# Shaping a nanobody interface on 5-formyltetrahydrofolate cyclo-ligase

The starting design was a 122-residue nanobody that sat on a surface made mostly of loops in 5-formyltetrahydrofolate cyclo-ligase from Pseudomonadota. All structures and outcomes here were computed rather than measured, with each variant judged by how a structure prediction model scored its interface.

Target sequence: MKPDNKKELLRKEMKKKRSSLDNAARNEKSRKIIETLCRTKEFEQSNTVFCYVSYMDEVETNLVINHILRNNLKLYVPKIINNEEMIAIRLSNLSDLEPDKIGILTPKTGEILLEPIDVVITPGLGFTRKCERLGYGRGYYDRWFSKNSVKTKIGVAFEIQITDNLPVEKTDVPMDMLITEKNTINMQ

Starting nanobody: QVQLQESGGGLVQAGGSLRLSCAASGTILRVNAMGWYRQAPGKERELVAGILDSGVTSYADSVKGRFTISRDNAKNTVYLQMNSLKPEDTAVYYCAVRVLLRGRRGYTGYYWGQGTQVTVSS

This is the structural model for those sequences.
């Protein structure tokens, strides 16, 4: 089986696992993940964070986003520009968020990134205990990491998204650490 | 490792124009982003305009329609054309660049210019 076909089958499997969480479970597990994240030294020492705005079945990021804004930290969020490019764009007020073409909240306008990022909070469909990441199939984060060095790449996931069998390609970028509702895994 | 050469500031009457430039040189593999911040007396530094290597731009609301950012990738140079200048545009303008450094796999450097005074008289 070609690597692309293996990844697509695994993506379908991981989507099913994630969608099996009901709203109450997703909310509670997300809260535990975010509480753990906010207590890490990597996050505590950060001034500038790039964090996705959670969509559908993802680990919910509303709590960490609110934390960042309340504590006057700098927050950048993803904005999809085209089929190949995602940028980090400054978010200062939640009221600036509007749905894009597929329903993901992002600001219409904002400052592009010209400063270092301390922490990236990274979504995915699946992760391994080696902090390898399976994305949604568009390669946005892997390409973004190829153009942007960051101090710490943190994957956030539910424990059911942990897998042992992930086809890895040369262009795939692993996380530095992974946080689930049950575990914190450091790559190093 | 990277040097920035800024030019183009000065004194101008309201309604006038200035063009700022900033050239990046050194151990650069690629300039991923370039832009201009400004800091007026008694105010915090703000991003005025920025441009990515892909051509995506951003502008502060206060300068939209009056300022135009552009870049010359062959010269690693960014330009800020400032038209219809107002006294509230008076500030020190700082070039900022984000570069991928030659000889260091995946290493991104961030560099700031020394600043260029722009003064707009009424």
């Amino acid at each position: 089986m070609k690597p692309d076909n293996k990844k697509e089958l695994l993506r379908k499997e991981m989507k099913k696992k994630r969608s099996s969480l009901d709203n109450a479970a997703r909310n509670e597990k997300s809260r535990k993940i975010i509480e753990t994240l906010c207590r890490t030294k990597e996050f505590e020492q950060s001034n500038t964070v790039f964090c996705y705005v959670s969509y559908m079945d993802e680990v919910e990021t509303n709590l960490v986003i609110n934390h960042i804004l309340r504590n006057n930290l700098k927050l950048y969020v993803p904005k999809i520009i085209n089929n190949e490019e995602m940028i980090a764009i400054r978010l200062s007020n939640l009221s600036d968020l509007e749905p894009d073409k597929i329903g993901i909240l992002t600001p219409k306008t904002g400052e592009i990134l010209l400063e270092p990022i301390d922490v990236v909070i990274t979504p995915g469909l699946g992760f391994t205990r080696k902090c390898e990441r399976l994305g949604y199939g568009r390669g946005y984060y892997d390409r973004w990491f190829s153009k942007n060095s960051v101090k710490t790449k943190i994957g956030v996931a539910f424990e059911i998204q942990i897998t042992d069998n992930l086809p890895v390609e040369k262009t795939d970028v692993p996380m530095d650490m992974l946080i689930t509702e049950k575990n914190t895994i450091n790559m190093q | 490792q990277v040097q920035l050469q800024e030019s183009g500031g000065g004194l101008v009457q309201a309604g006038g124009s200035l063009r700022l430039s900033c050239a990046a040189s050194g151990t650069i593999l690629r300039v991923n982003a370039m832009g201009w911040y400004r800091q007026a007396p008694g105010k915090e530094r703000e991003l005025v305009a920025g441009i990515l290597d892909s051509g995506v731009t951003s502008y502060a609301d206060s300068v939209k329609g009056r300022f135009t950012i552009s870049r010359d990738n062959a010269k690693n140079t960014v330009y800020l054309q400032m038209n219809s200048l107002k006294p509230e545009d008076t500030a020190v303008y700082y070039c900022a660049v984000r570069v991928l450094l030659r000889g260091r796999r995946g290493y991104t450097g961030y560099y700031w210019g020394q600043g260029t005074q722009v003064t707009v008289s009424s």

Numbering runs sequentially along each chain, not by an antibody scheme, and residues belong to the binder unless marked as the target's.

A33 of CDR1, framework Y37 and Y110 of CDR3 gathered around target L114, with Y110 also covering target E115 and P116. In CDR2, L52 lay against target I87 and I112, and V56 against target I81. S54 hydrogen-bonded to target E85, and S58 to the backbone of target I112, while framework L47 met target E111. Further hydrogen bonds joined N32 to the backbone of target K147, R98 to target N148 and the backbone of target L113, and T108 to target S149.

Each candidate was made from, and compared with, the best design so far, called the reference.

## CDR1, CDR2 and the surface around target L114

The first candidate combined M34Y with S58N and was far inferior by the score. Y34 only grazed the target, as methionine had. N58 hydrogen-bonded to the backbone of target G110 instead of target I112, and A33 lost its packing against target L114. The larger side chains may have shifted the binder along this loop, though their effects could not be separated.

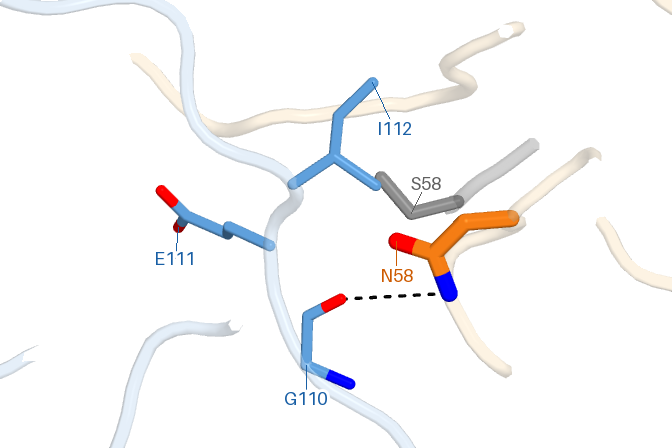
S58N beside target G110, E111 and I112, with the old side chain in gray, the new one in orange and the target's residues in blue. Throughout, dashed lines are the polar contacts of just the one model drawn; the text goes by what most predictions agree on, which may be fewer bonds.

R30D, A33I and M34R were tried together in CDR1, and the predicted effect was strongly negative. A33 had rested against target L114, while R30 and M34 had only brushed the target. The variant could not be placed with confidence, so its contacts were unknown. Crowding near target L114 was one possible cause.

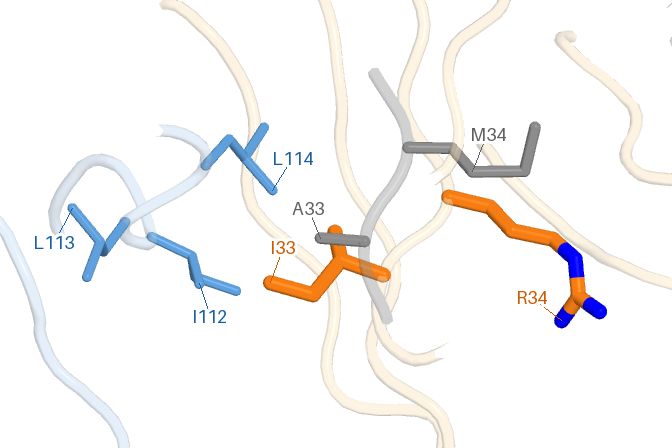
A33I and M34R with target I112, L113 and L114.

The single change V31I was essentially neutral by the score. Neither valine nor isoleucine kept a steady contact with the target, so the extra carbon apparently had little to act on. The starting design remained the reference.

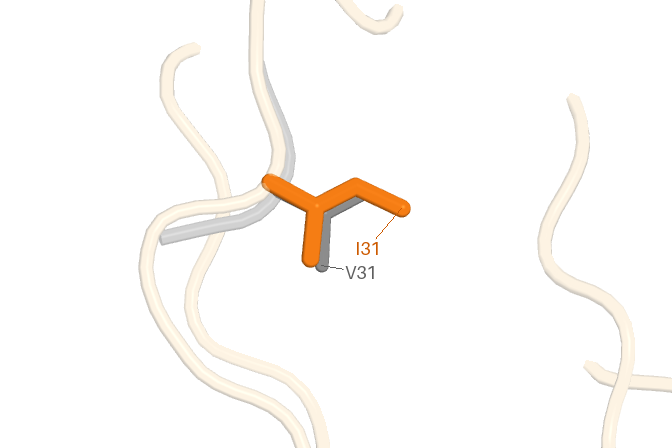
V31I, with no target residue near enough to be drawn.

Pairing G50W in CDR2 with Y107L in CDR3 gave a far inferior score. G50 had just reached target I112 and L114, and Y107 had skimmed target S149. No reliable pose emerged for the variant. Glycine has no side chain, and a tryptophan in its place plausibly needed more room than the interface offered.

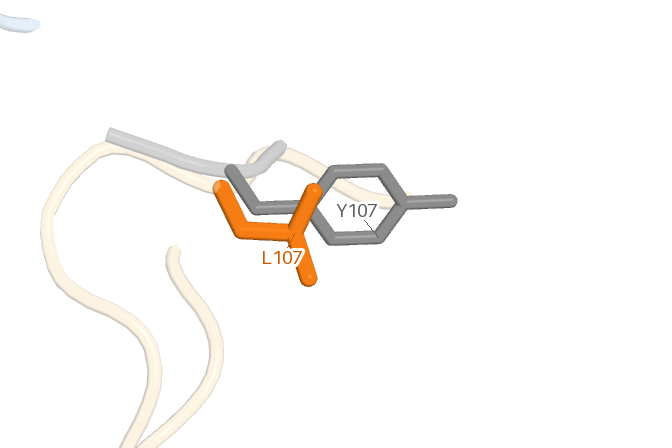
Y107L, laid onto the reference pose, with no target residue near enough to be drawn.

For G50K, S54R and Y110F, the predicted effect was large and negative. These changes touched the glycine near target I112, the serine bonded to target E85 and the ring covering target L114 to P116. With no dependable placement, the cause stayed open, although a charged lysine facing hydrophobic side chains would be expected to be costly.

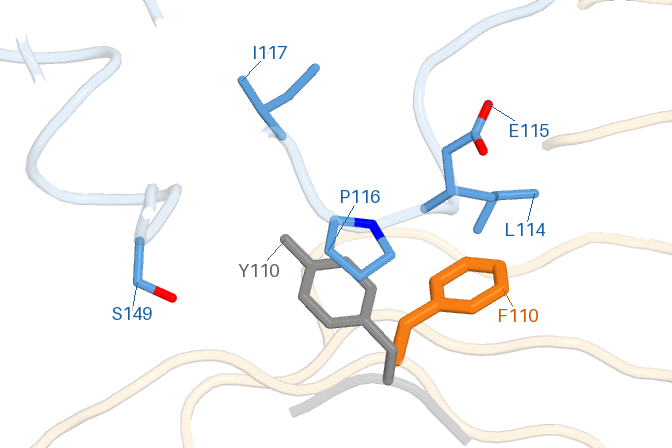
Y110F, laid onto the reference pose, with target L114 to I117 and S149.

D53S, alone in CDR2, was far inferior by the score. Aspartate had made marginal contact with target K147, whereas serine made no steady contact, and V56 also lost its packing against target I81. The acid may have attracted the lysine or helped to hold CDR2 in shape. A residue can evidently matter more than its direct contacts suggest.

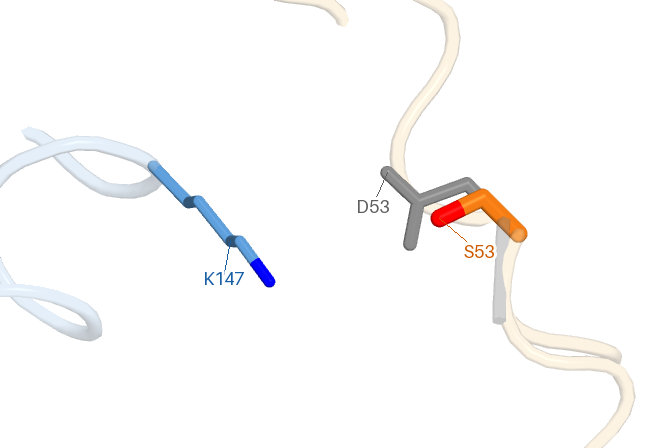
D53S with target K147.

## CDR3 and the edge at target K147 to S149

The next candidate carried R98K, V99A and R104S in CDR3 and was superior by the score. Lysine kept both of arginine's hydrogen bonds, to target N148 and the backbone of target L113. Positions 99 and 104 had no steady target contact before or after, and T108 lost its packing against target S149 and a hydrogen bond to that residue's backbone. The contacts thus did not explain the gain. All three changes passed into the new reference.

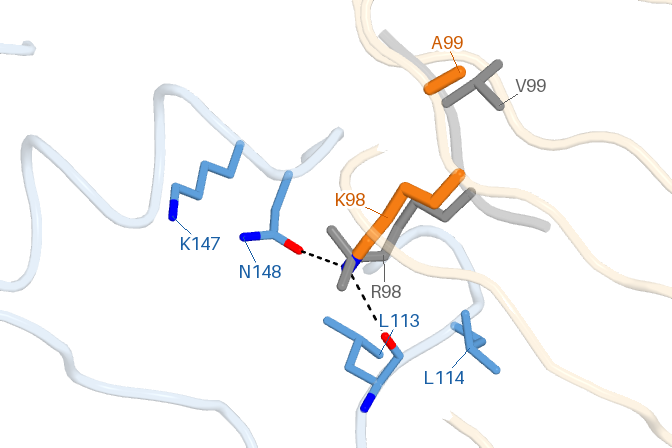
R98K and V99A with target L113, L114, K147 and N148.

N32F in CDR1 and T108V in CDR3 together had a positive predicted effect. F32 traded a hydrogen bond to the backbone of target K147 for packing against that residue. V108 settled against target K147 and N148, which threonine had only skimmed. Lysine has a long hydrocarbon stem, so nonpolar neighbours plausibly suited it, even though R30 now lay near its like charge. The pair was carried forward.

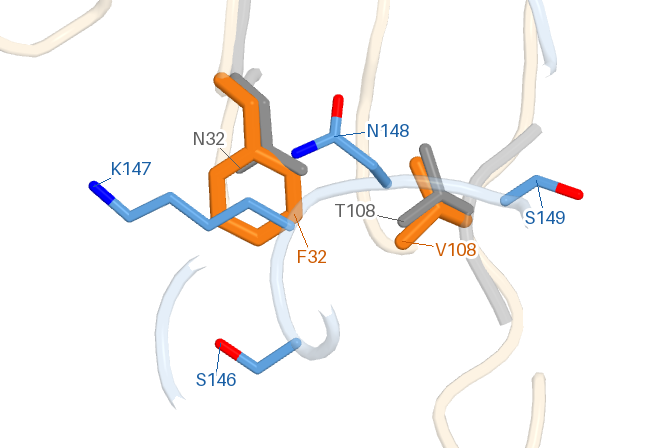
T108V and N32F with target S146, K147, N148 and S149.

With Y107K added in CDR3, the candidate was superior by the score and became the reference. Neither tyrosine nor lysine contacted the target steadily, so no direct interaction accounted for this. An influence on loop shape or overall charge was possible.

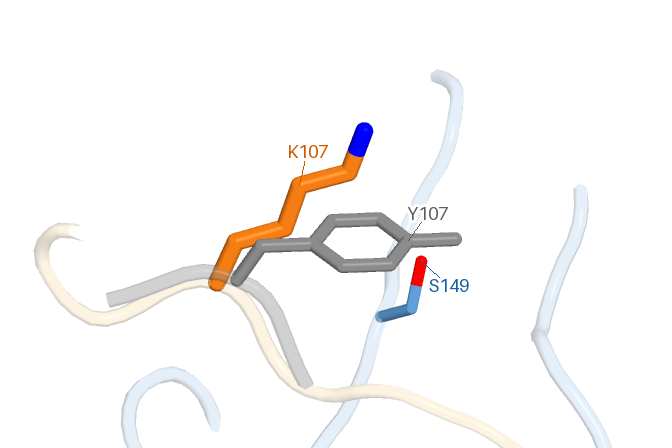
Y107K with target S149.

## Along the target loop from G110 to P116

G35A added one methyl group to CDR1, and its predicted effect was negative. Both residues made only glancing contact with target L114, but their surroundings changed. Framework R45 gained a salt bridge to target E115, while packing was lost between Y37 and target L114, L52 and target I87, and S58 and target E111. Even this small addition seemed to disturb the fit, and glycine was retained.

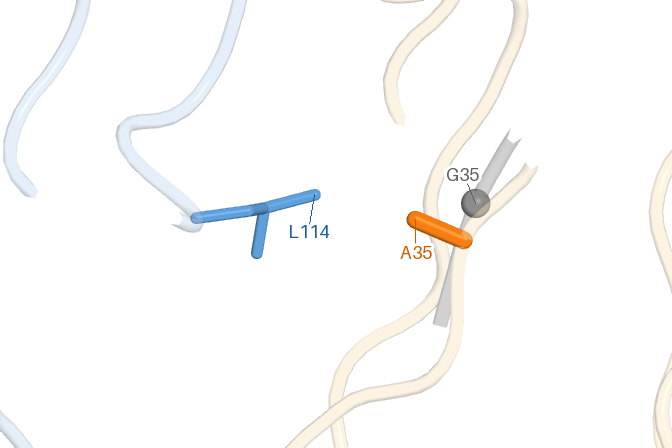
G35A with target L114.

A candidate bearing S58R and Y110F proved far inferior by the score. R58 still lay against target I112 but lacked serine's backbone hydrogen bond and its packing against target E111. In the reference, Y110 by now also met target S149 and bonded to its backbone, whereas F110 kept only the packing against target L114 to P116. L47 and L52 lost contacts too. Removing two hydrogen-bonding hydroxyls probably outweighed the new packing of K98 against target N148.

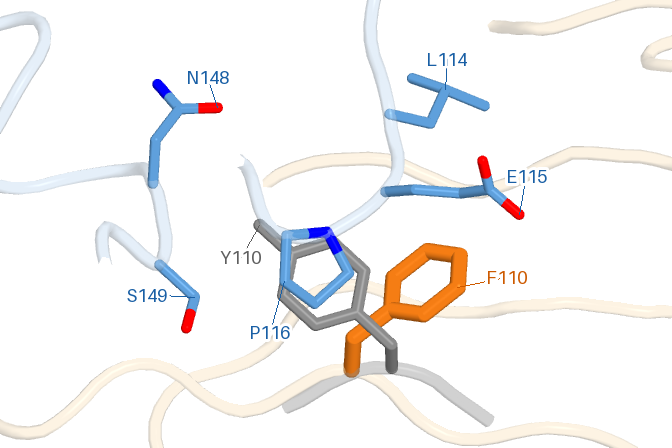
Y110F with target L114, E115, P116, N148 and S149.

R30F, V56A and Y110L, one change in each CDR, had a strongly negative predicted effect. F30 removed the like charge near target K147 but found no steady contact. A56 no longer reached target I81, and L110 held target E115 and P116 while giving up target L114 and S149. Although K98 gained contacts with target L113 and L114, the shorter side chains at 56 and 110 likely left too much surface uncovered.

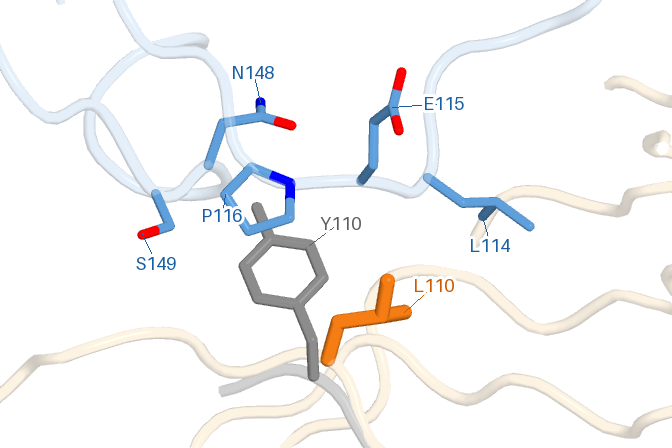
Y110L with target L114, E115, P116, N148 and S149.

Changing CDR2 with G50Y, S54Q and S58Y produced a far inferior score. Y50 packed against target I112 and L114 and bonded to the backbone of target I112, as S58 had done. Y58 lay against target G110 and E111, and Q54 exchanged the bond to target E85 for packing against target I81. L52 lost target I87. The new contacts appeared to come at the expense of a better arrangement.

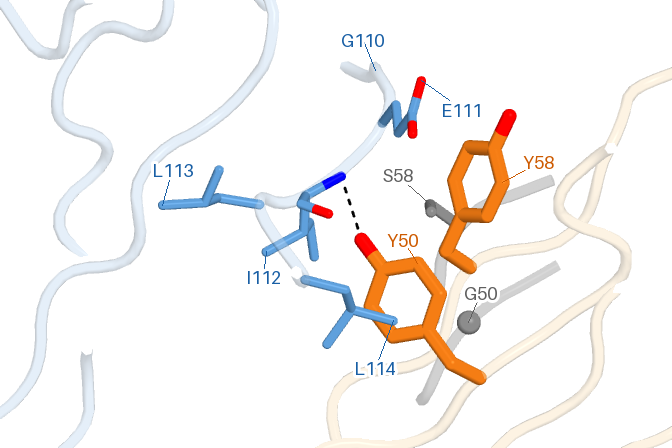
S58Y and G50Y with target G110 to L114.

F32N, A33K and V108T came next, with a large negative predicted effect. The reference had packed F32 and V108 against target K147 and A33 against target L114, but the variant had no trustworthy pose. Since N32 and T108 had been compatible with a pose earlier, suspicion fell on the lysine beside the target's leucine, although it was never tested alone.

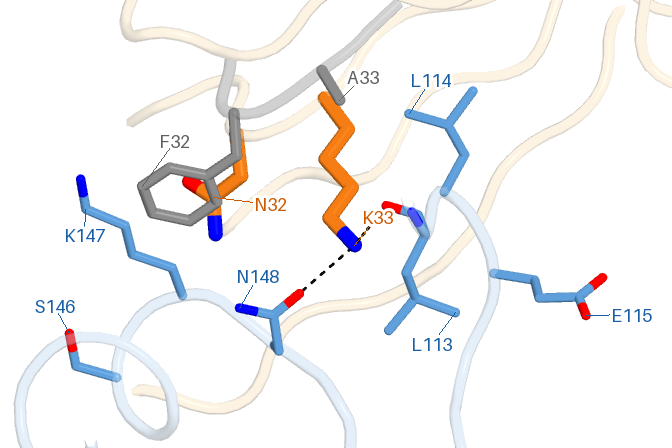
A33K and F32N with target L113 to E115 and S146 to N148.

On its own, Y110T was inferior by the score. Threonine packed only against target P116, where tyrosine had spanned target L114 to P116 and S149. New backbone hydrogen bonds, from T110 to target L114 and from K98 to target L113, apparently did not make up for the broad ring and its bond to target S149.

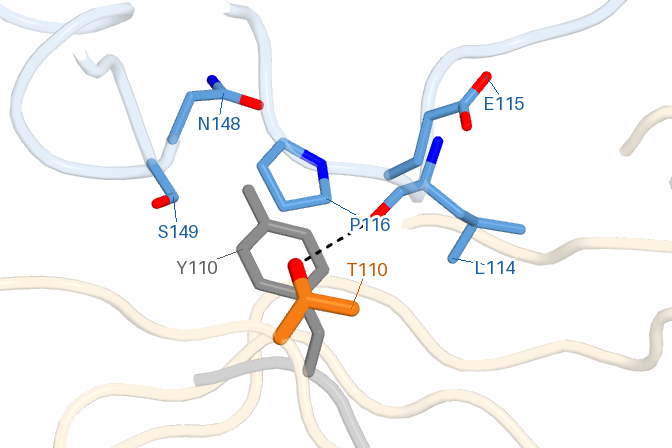
Y110T with target L114, E115, P116, N148 and S149.

## CDR2 and its neighbours on the binding face

The combination of G35F, S54V and V56P was far inferior by the score. F35 now packed against target L114, while Y37 left that residue and hydrogen-bonded to target E115. V54 lay against target I81 and E85 without serine's hydrogen bond, P56 kept the contact with target I81, and L47 lost target E111. Added hydrophobic contact seemed a poor exchange for the original fit, and proline may also have strained the loop.

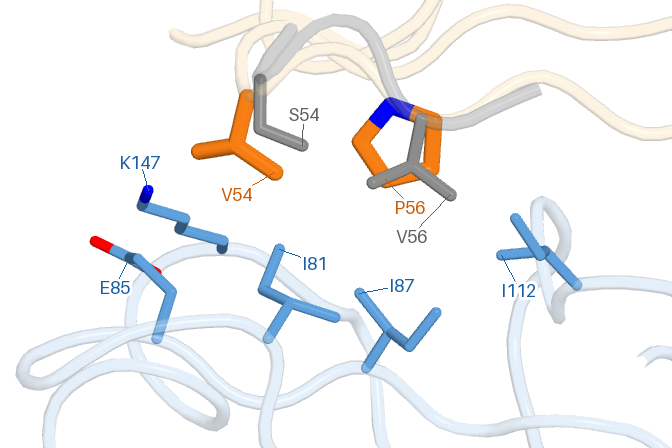
S54V and V56P with target I81, E85, I87, I112 and K147.

When L52V, S58H and K98D were combined, the predicted effect was strongly negative. V52 only brushed the target, where leucine had packed against target I87 and I112. H58 bonded to the backbone of target G110 instead of target I112, as N58 had earlier, and D98 lost the bond to target N148. Y110 left target S149 and, like Y37, bonded to the backbone of target L114. These shifts suggested that the binder had settled less favourably.

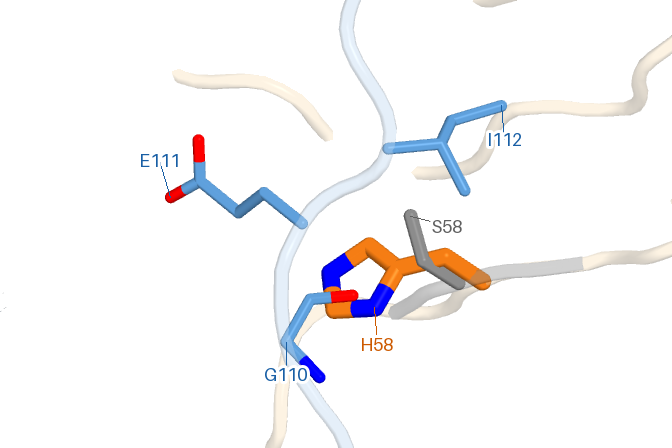
S58H with target G110, E111 and I112.

A33W, G35W and S58L yielded a candidate far inferior by the score, leaving the reference unchanged. A33 and G35 had faced target L114, and S58 had supplied a hydrogen bond that a leucine side chain cannot make. The variant's placement was too uncertain to read contacts from, but two tryptophans probably overfilled the space around the target's leucine.

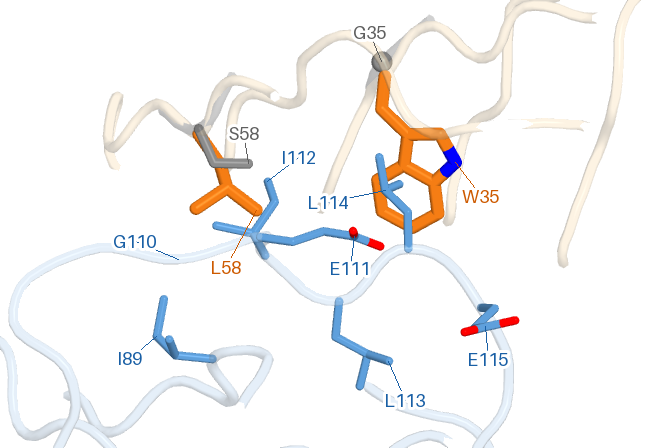
S58L and G35W, laid onto the reference pose, with target I89 and G110 to E115.

## The whole interface

The best design was the reference established by Y107K. It carried N32F, R98K, V99A, R104S, Y107K and T108V, was far superior to the start by the score, and had a confidently predicted interface.

Final nanobody: QVQLQESGGGLVQAGGSLRLSCAASGTILRVFAMGWYRQAPGKERELVAGILDSGVTSYADSVKGRFTISRDNAKNTVYLQMNSLKPEDTAVYYCAVKALLRGSRGKVGYYWGQGTQVTVSS

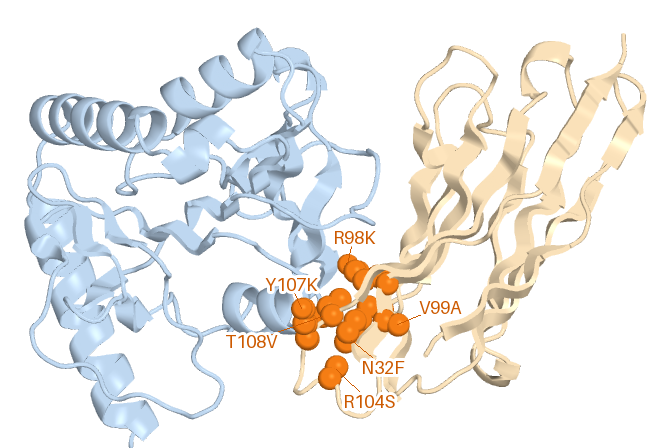
The final complex, with the target in pale blue, the binder in pale orange and the side chains that differ from the start as orange spheres.

The predictions favoured a binder that left room for target I112 and L114, with small residues at A33, G35 and G50 and larger packing residues at Y37, L47, L52 and V56. Tyrosine was preferred at 110, where it combined broad packing with a hydrogen bond to the backbone of target S149. Small hydroxyl side chains appeared to suit 54 and 58, bonding to target E85 and the backbone of target I112. Aspartate was favoured over serine at 53 and formed a salt bridge with target K147 in the final model, despite lying near target E85.

At target K147 and N148, the predictions favoured nonpolar F32 and V108 as a pair, alongside a long, basic hydrogen-bond donor at 98. Lysine was preferred to tyrosine at 107, for reasons the contacts did not reveal.

The predictions argued against bulk or charge at 33 and 50, anything larger than glycine at 35, larger replacements for the serines at 54 and 58, and shorter side chains at 52, 56 and 110. The cautions at 35, 53 and 110 had support from single changes, while the rest were inferred from combinations and were less certain.